How can a small helical protein hold on to a surface where greasy and charged groups sit side by side? The site on this DUF5655 domain-containing protein from Acidobacteriota mixes methionines, aromatic rings and prolines with lysines, arginines and exposed backbone. Covering nonpolar surface releases water, but burying a polar group is costly unless it finds a partner. All structures and binding effects here are computed predictions, not laboratory measurements.

The target sequence is: MAQKTSGEFEKEFVDGIKATTGKDLGGWMKVLDGFGSKKRPEVIARLKSEHGFGHMNAAMLAAIHANGGKLVYQSTDNLLDTQFAKAEAMRPLFDELVAFIKKNIPNATVLPKKTYVSILDNREFAAVNIKAKELRVGLDLGDRPFDETIEKAKLSGPMPRISHMFVLTDAKQLDKKIAEAVKESYSRCH

The starting binder, 66 residues long, is: SELLEALKNDVFANFFNNVMEIADPGMTFEDLKKDFESYKKQVGSTPEVKESALKEMYKYVKKELQ

Predicted complex (target, then binder):
């Protein structure tokens, strides 16, 4: 059973919104325009109390409205660009990391999220925090002992399975030891 | 932890990931429970998830969204 992304849930919500609520997306944008307030918590609360939305659907509709009526979660390029805004010099190193991971795990998919980059094949097996002068690359290695290269994860974002990390500043660090660790993380997730 | 155990279920893990992407700091635990029930209905799956795992999820979400 394929995992549904936030973009897929957004699409399903928007595609079905007329059938489930009686108004299409454009109609809902006019309703939200009529609220007067653009404060996200107030919009969400009114959608829930006045129109019976669940919290997730209210939050999603409010986000689309704040985005000028355009879909939010299917635009992963915008999420990635935002993460590089103060780390533009790290793009080449990030590209080398992705190429290295895909070489070792051909089915790997890169999914930019709000605060980090997920790397998955159905399940997340690596996670990236983009910093101004380094990448922190998280792995799910369970109880594997820490060492000077693969240390305890110190990462930001909702990645509760990620237990270990390595700090990448130079593509030469992407060696056989790192390849083995990536493959082990992948194996643990599958 | 009960959260990590529940995350072994793919349906629950997917719900968790979507909540972390979409939800805002104003979400209550009751909101989370209602959304999980709606999510299970939407995907046609009824995984066994303890309320205590949902409470751990709620605490995790609130901490991360601050």
């Amino acid at each position: 059973m394929a995992q549904k992304t936030s973009g897929e849930f957004e699409k399903e919500f928007v595609d079905g919104i007329k059938a489930t609520t009686g108004k299409d997306l454009g109609g809902w944008m006019k309703v939200l325009d009529g609220f007067g307030s653009k404060k996200r918590p107030e919009v969400i609360a009114r959608l829930k109390s006045e129109h019976g939305f669940g919290h997730m659907n209210a939050a999603m509709l409010a986000a689309i409205h704040a985005n000028g009526g355009k879909l939010v979660y299917q635009s992963t390029d915008n999420l990635l660009d935002t993460q590089f805004a103060k780390a533009e010099a790290m793009r080449p190193l990030f590209d080398e990391l992705v190429a290295f991971i895909k070489k070792n795990i051909p089915n790997a998919t890169v999914l930019p999220k709000k605060t980090y980059v997920s790397i998955l094949d159905n399940r997340e097996f690596a996670a990236v925090n983009i910093k101004a002068k380094e990448l922190r690359v998280g792995l799910d290695l369970g109880d594997r002992p820490f060492d000077e290269t693969i240390e305890k994860a110190k990462l930001s974002g909702p990645m509760p399975r990620i237990s270990h990390m390595f700090v990448l500043t130079d593509a030469k660090q992407l060696d056989k030891k790192i390849a083995e660790a990536v493959k082990e993380s992948y194996s643990r997730c599958h | 932890s009960e959260l990590l155990e529940a995350l072994k279920n793919d349906v629950f893990a997917n719900f968790f990931n979507n909540v972390m992407e979409i939800a805002d700091p104003g979400m209550t635990f009751e909101d989370l429970k209602k959304d999980f029930e709606s999510y299970k209905k939407q995907v046609g799956s009824t995984p066994e998830v303890k309320e205590s795992a949902l409470k751990e999820m709620y605490k995790y979400v609130k901490k991360e969204l601050q």

Each design makes one edit to the reference, the leading binder at that point, which is initially the starting sequence.

## An aspartate in helix 3

What happens if the binder changes from D to G at position 31? Predicted binding is reduced. D31 forms a salt bridge with target K48 and hydrogen-bonds to target H55, while also resting against it. Glycine has no side chain for these jobs and tends to loosen helices. Either could matter, but the glycine design cannot be placed reliably on the target, so its contacts are uncertain.

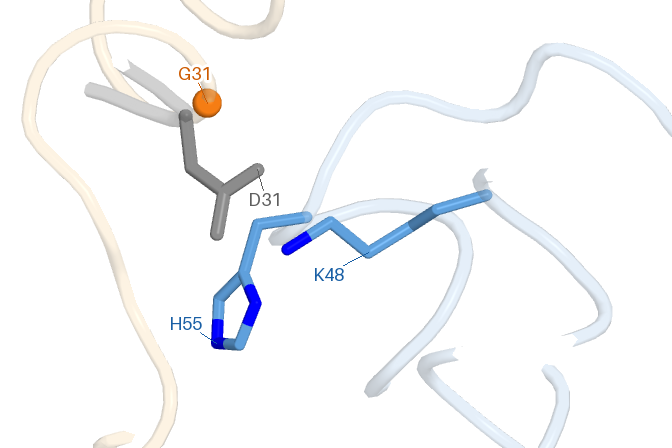
D to G at position 31, with the old side chain in gray, the new residue in orange and target K48 and H55 in blue. These views use one predicted model apiece and draw its polar contacts as dashes; the description keeps to bonds found in a majority of the models.

## Glutamine in the loop

Is there room for A to Q at position 23? The edit is expected to hurt. Binder A23, in the loop after helix 2, only grazes target M56. A longer, polar side chain may be hard to accommodate there, although the resulting binding arrangement is too uncertain to show a cause.

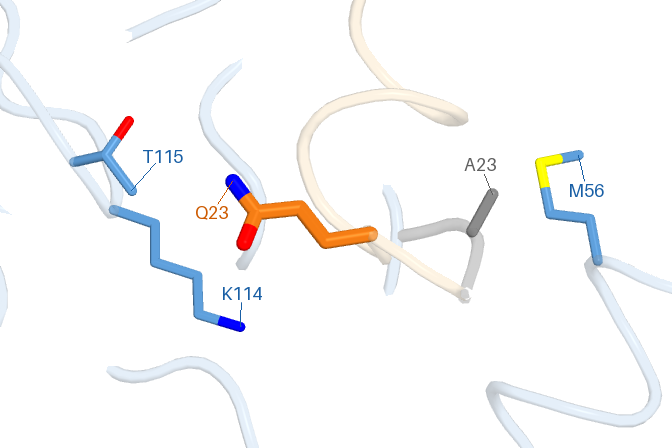
A to Q at position 23, with target M56, K114 and T115.

## An asparagine in helix 2

What comes of N to L at position 18? Predicted binding is greatly improved. Binder N18 hydrogen-bonds to the side chain and backbone of target S6 and lies against target F9. Leucine gives up those bonds and fits against both residues. Nearby, binder D24 trades its side-chain hydrogen bond with target H55 for one involving backbone.

Why might losing hydrogen bonds pay? An amide bonds well with water already, so it may gain little on binding, whereas leucine benefits from burial beside an aromatic ring. This design becomes the reference.

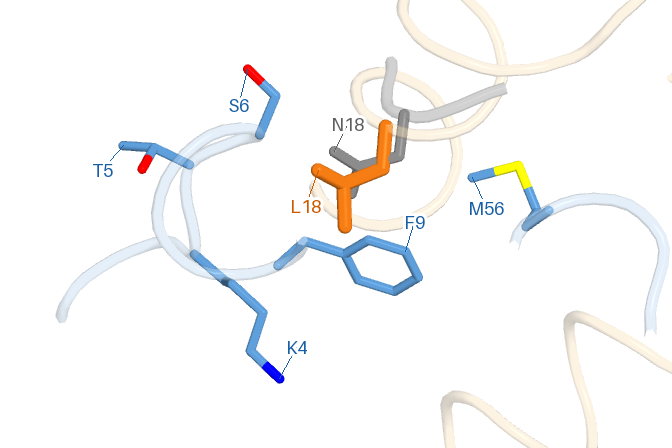
N to L at position 18, with target S6, F9 and M56 among the surrounding residues.

## Acid length at position 35

Does D to E at position 35 matter? Predicted binding is essentially unchanged. From binder helix 3, either acid lies against target H55 and M56 and hydrogen-bonds to their backbone, so the extra carbon appears to be tolerated. Binder Q42 gains a hydrogen bond to target K4, without evident benefit. D35 stays.

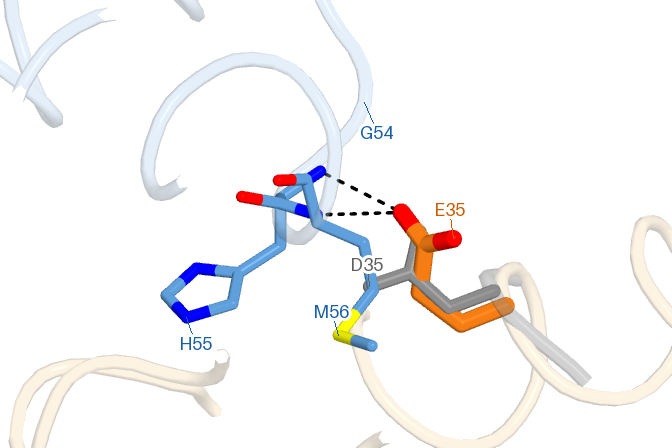
D to E at position 35, with target G54, H55 and M56.

## Charge in helix 4

What about removing a charge, with E to Q at position 64? The edit is expected to make little difference. Acid and amide alike merely brush target G157, suggesting that this charge contributes little to the interface. The reference keeps E64.

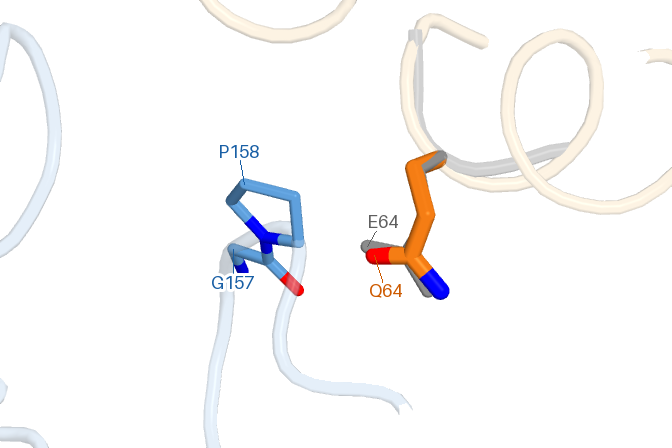
E to Q at position 64, with target G157 and P158.

## A loop proline

How does the binder respond to P to E at position 25? Predicted binding stays about level. P25 has no lasting contact with the target, and glutamate only skims target P41. Neither the rigid ring nor the added charge seems important here, and proline is retained.

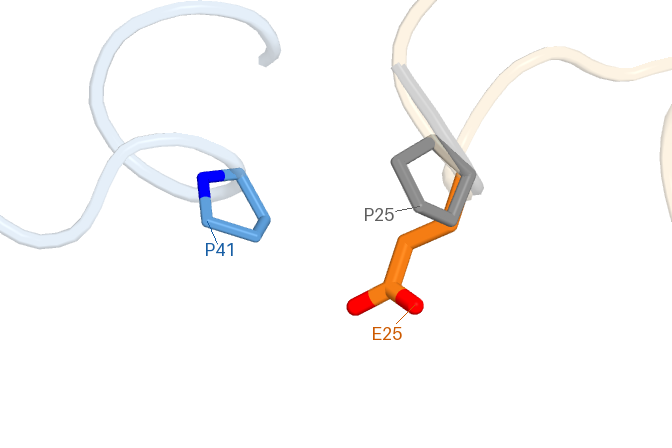
P to E at position 25, with target P41.

## An isoleucine in helix 2

What follows from trimming I to A at position 22? The edit is predicted to destabilize the complex severely. In the reference, I22 nestles among target F9, M56, M60 and Y73. Alanine reaches only M60, and binder L18 also loses touch with target S6. Binder D24 and D31 regain side-chain hydrogen bonds to target H55, but these do not compensate. The likely cost is an underfilled hydrophobic pocket, and I22 stays.

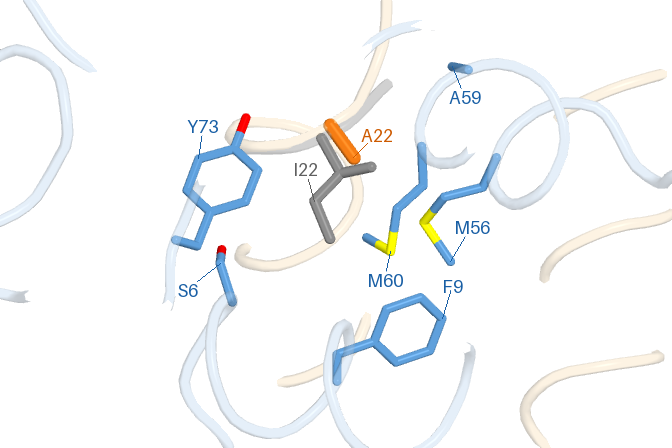
I to A at position 22, with target F9, M56, M60 and Y73 among the residues drawn.

## Glycine at position 17

What does N to G at position 17 do? Predicted binding hardly moves. Binder N17, in helix 2, makes glancing contact with target K113, and glycine makes none that persists. Although it adjoins L18, this side chain seems to have little part in binding. The edit is not kept.

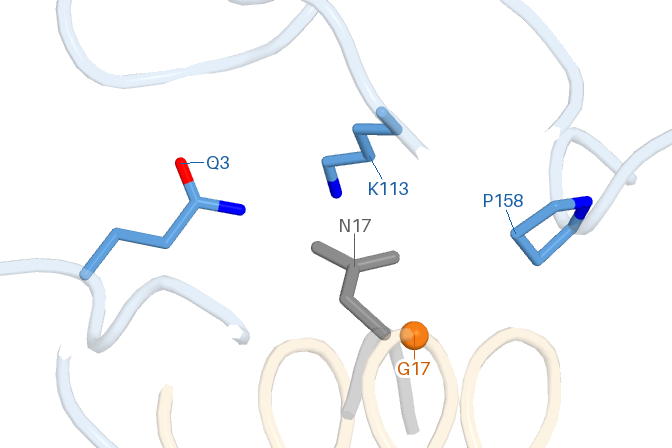
N to G at position 17, with target Q3, K113 and P158.

## Acid length at position 64

Does shortening E to D at position 64 register? The edit is expected to be neutral. Aspartate lightly touches target P158 as well as G157, but engages neither closely. Together with the glutamine design, this suggests a tolerant position at the rim. E64 remains.

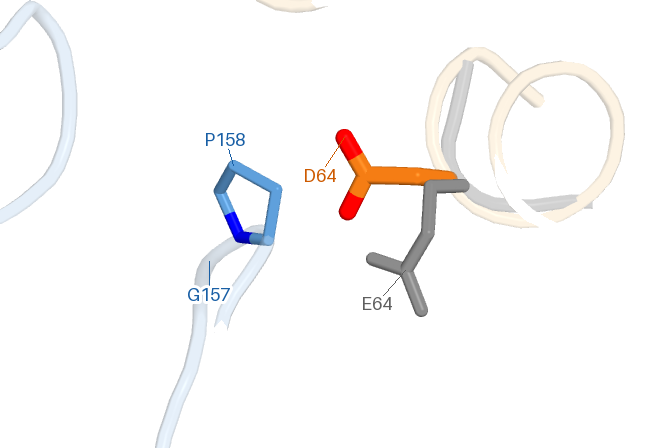
E to D at position 64, with target G157 and P158.

## Isoleucine in the loop

How does a nonpolar edit, A to I at position 23, fare? It is predicted to destabilize the complex. Alanine sits lightly against target H55, M56 and A59, while isoleucine presses on H55 and M56. Binder D24 loses its backbone hydrogen bond with target H55, and both D24 and D31 gain side-chain bonds to it.

Closer contact, then, need not be better contact. Since glutamine and isoleucine both fare worse despite their different polarity, bulk is the likelier problem. Alanine is kept.

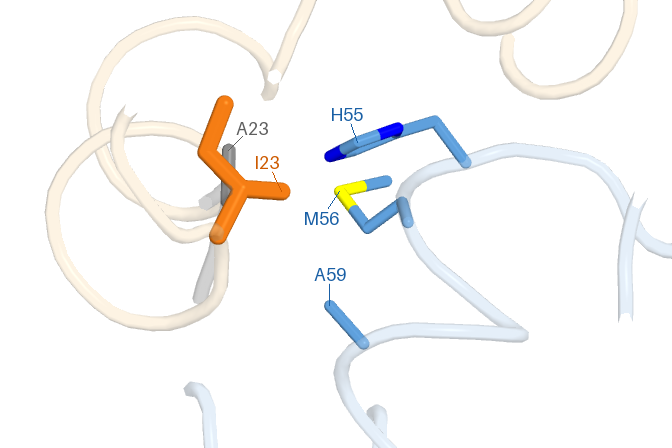
A to I at position 23, with target H55, M56 and A59.

## A methionine in helix 2

Does branching count, as in M to I at position 20? Predicted binding is much the same. Both binder side chains rest on target P158, whose ring apparently accepts either nonpolar shape. The reference retains M20.

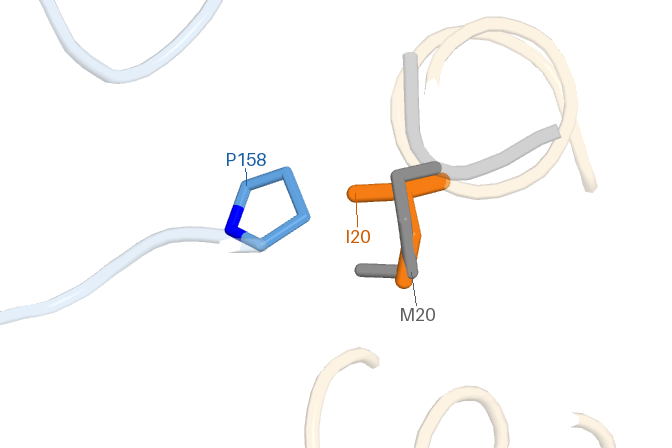
M to I at position 20, with target P158.

## Histidine at position 18

What is the effect of L to H at position 18? Predicted binding is sharply reduced. Histidine still meets target F9 but leaves S6. Binder I22 loses its contact with F9, and binder N14 no longer lies against target K4. Binder Y39 now reaches F9 and the hydrogen bonds at target H55 rearrange, without making up the loss. A rigid, polar ring probably fits poorly here, so L18 stays.

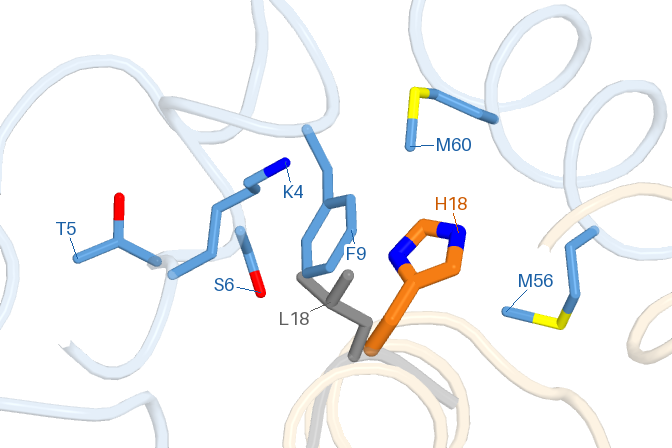
L to H at position 18, with target S6, F9, M56 and M60 among its neighbors.

## Lysine at position 18

And L to K at position 18? This edit is expected to hurt, though less than histidine. Lysine contacts target F9 and M56 but not S6. Binder N14 loses its hold on target Q3 and K4, which binder N17 partly takes over, and binder F15 reaches M56. Lysine's long carbon stem may partly imitate leucine, while its charged tip remains awkward beside nonpolar surface. Leucine is retained.

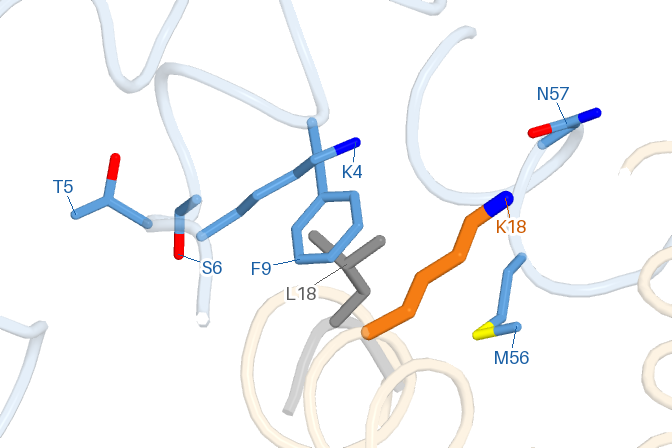
L to K at position 18, with target S6, F9, M56 and N57 among the residues shown.

## An aromatic ring in the loop

What changes with M to F at position 27? The edit is expected neither to help nor to hurt appreciably. Both binder residues lean against target H55, and pairing two rings brings no evident advantage over the flexible methionine. M27 stays.

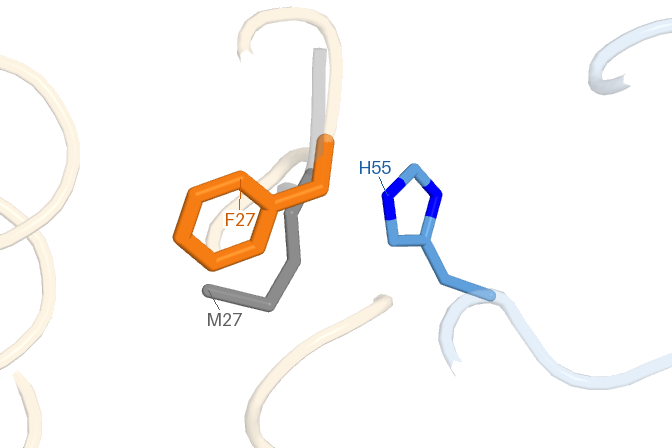
M to F at position 27, with target H55.

## Glutamate at position 18

What of the opposite charge, L to E at position 18? The edit is predicted to destabilize the complex strongly. Glutamate touches target F9 and M56 and loses S6. Binder E21 also loses its hydrogen bond to S6, and binder N14 parts from target Q3. Stripping water from a carboxylate beside greasy residues is probably costly. Leucine outperforms asparagine, histidine, lysine and glutamate here, consistent with a preference for nonpolar character, and it remains in place.

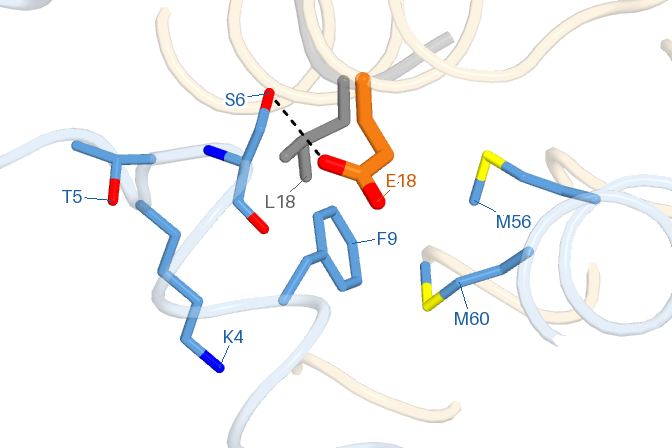
L to E at position 18, with target S6, F9, M56 and M60 among those nearby.

## A leucine in helix 1

How does L to R at position 7 turn out? Predicted binding is improved. Binder L7 lies against target P160. Arginine preserves that contact and adds a hydrogen bond involving backbone with target R161, although binder L4 loses contact with P160. Its carbon stem plausibly covers the proline as leucine does, and the added bond may explain the gain. This design becomes the reference.

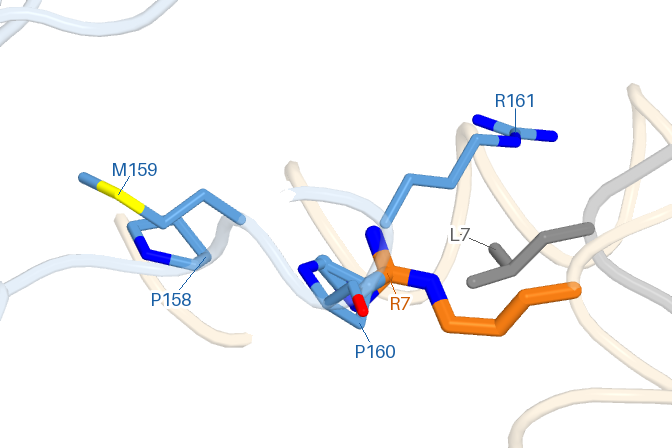
L to R at position 7, with target P158, M159, P160 and R161.

## What the predictions favor

The best design overall carries two edits, N to L at position 18 and L to R at position 7. Its predicted binding is far better than that of the starting binder, and its interface is modelled with confidence.

Its sequence is: SELLEARKNDVFANFFNLVMEIADPGMTFEDLKKDFESYKKQVGSTPEVKESALKEMYKYVKKELQ

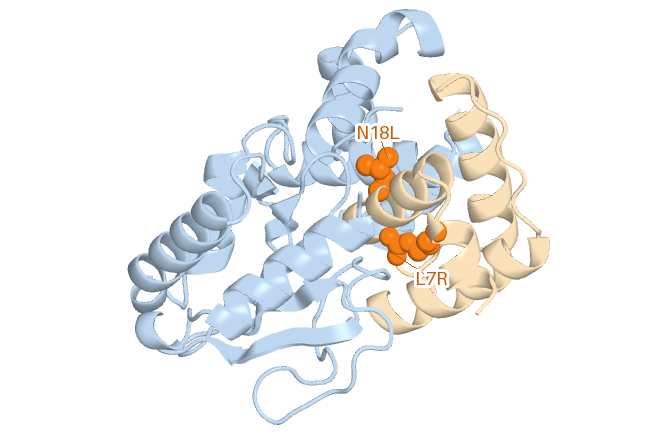
The final complex, with the target in pale blue, the binder in pale orange and the side chains that differ from the start as orange spheres.

So what does this target want? Above all, the predictions favor branched, nonpolar side chains at binder positions 18 and 22, with leucine against target S6 and F9 and isoleucine among target F9, M56, M60 and Y73. Around that center, they favor a small residue at binder position 23, aspartate at 31 facing target K48 and H55, and arginine at 7 beside target P160 and R161.

Binder position 35 accepts either acid against the backbone of target H55 and M56, positions 20 and 27 accept the nonpolar alternatives tried, and positions 17, 25 and 64 appear tolerant. The edits to avoid, by these predictions, are polar or charged residues at 18, shrinking 22, enlarging 23 and removing the side chain at 31.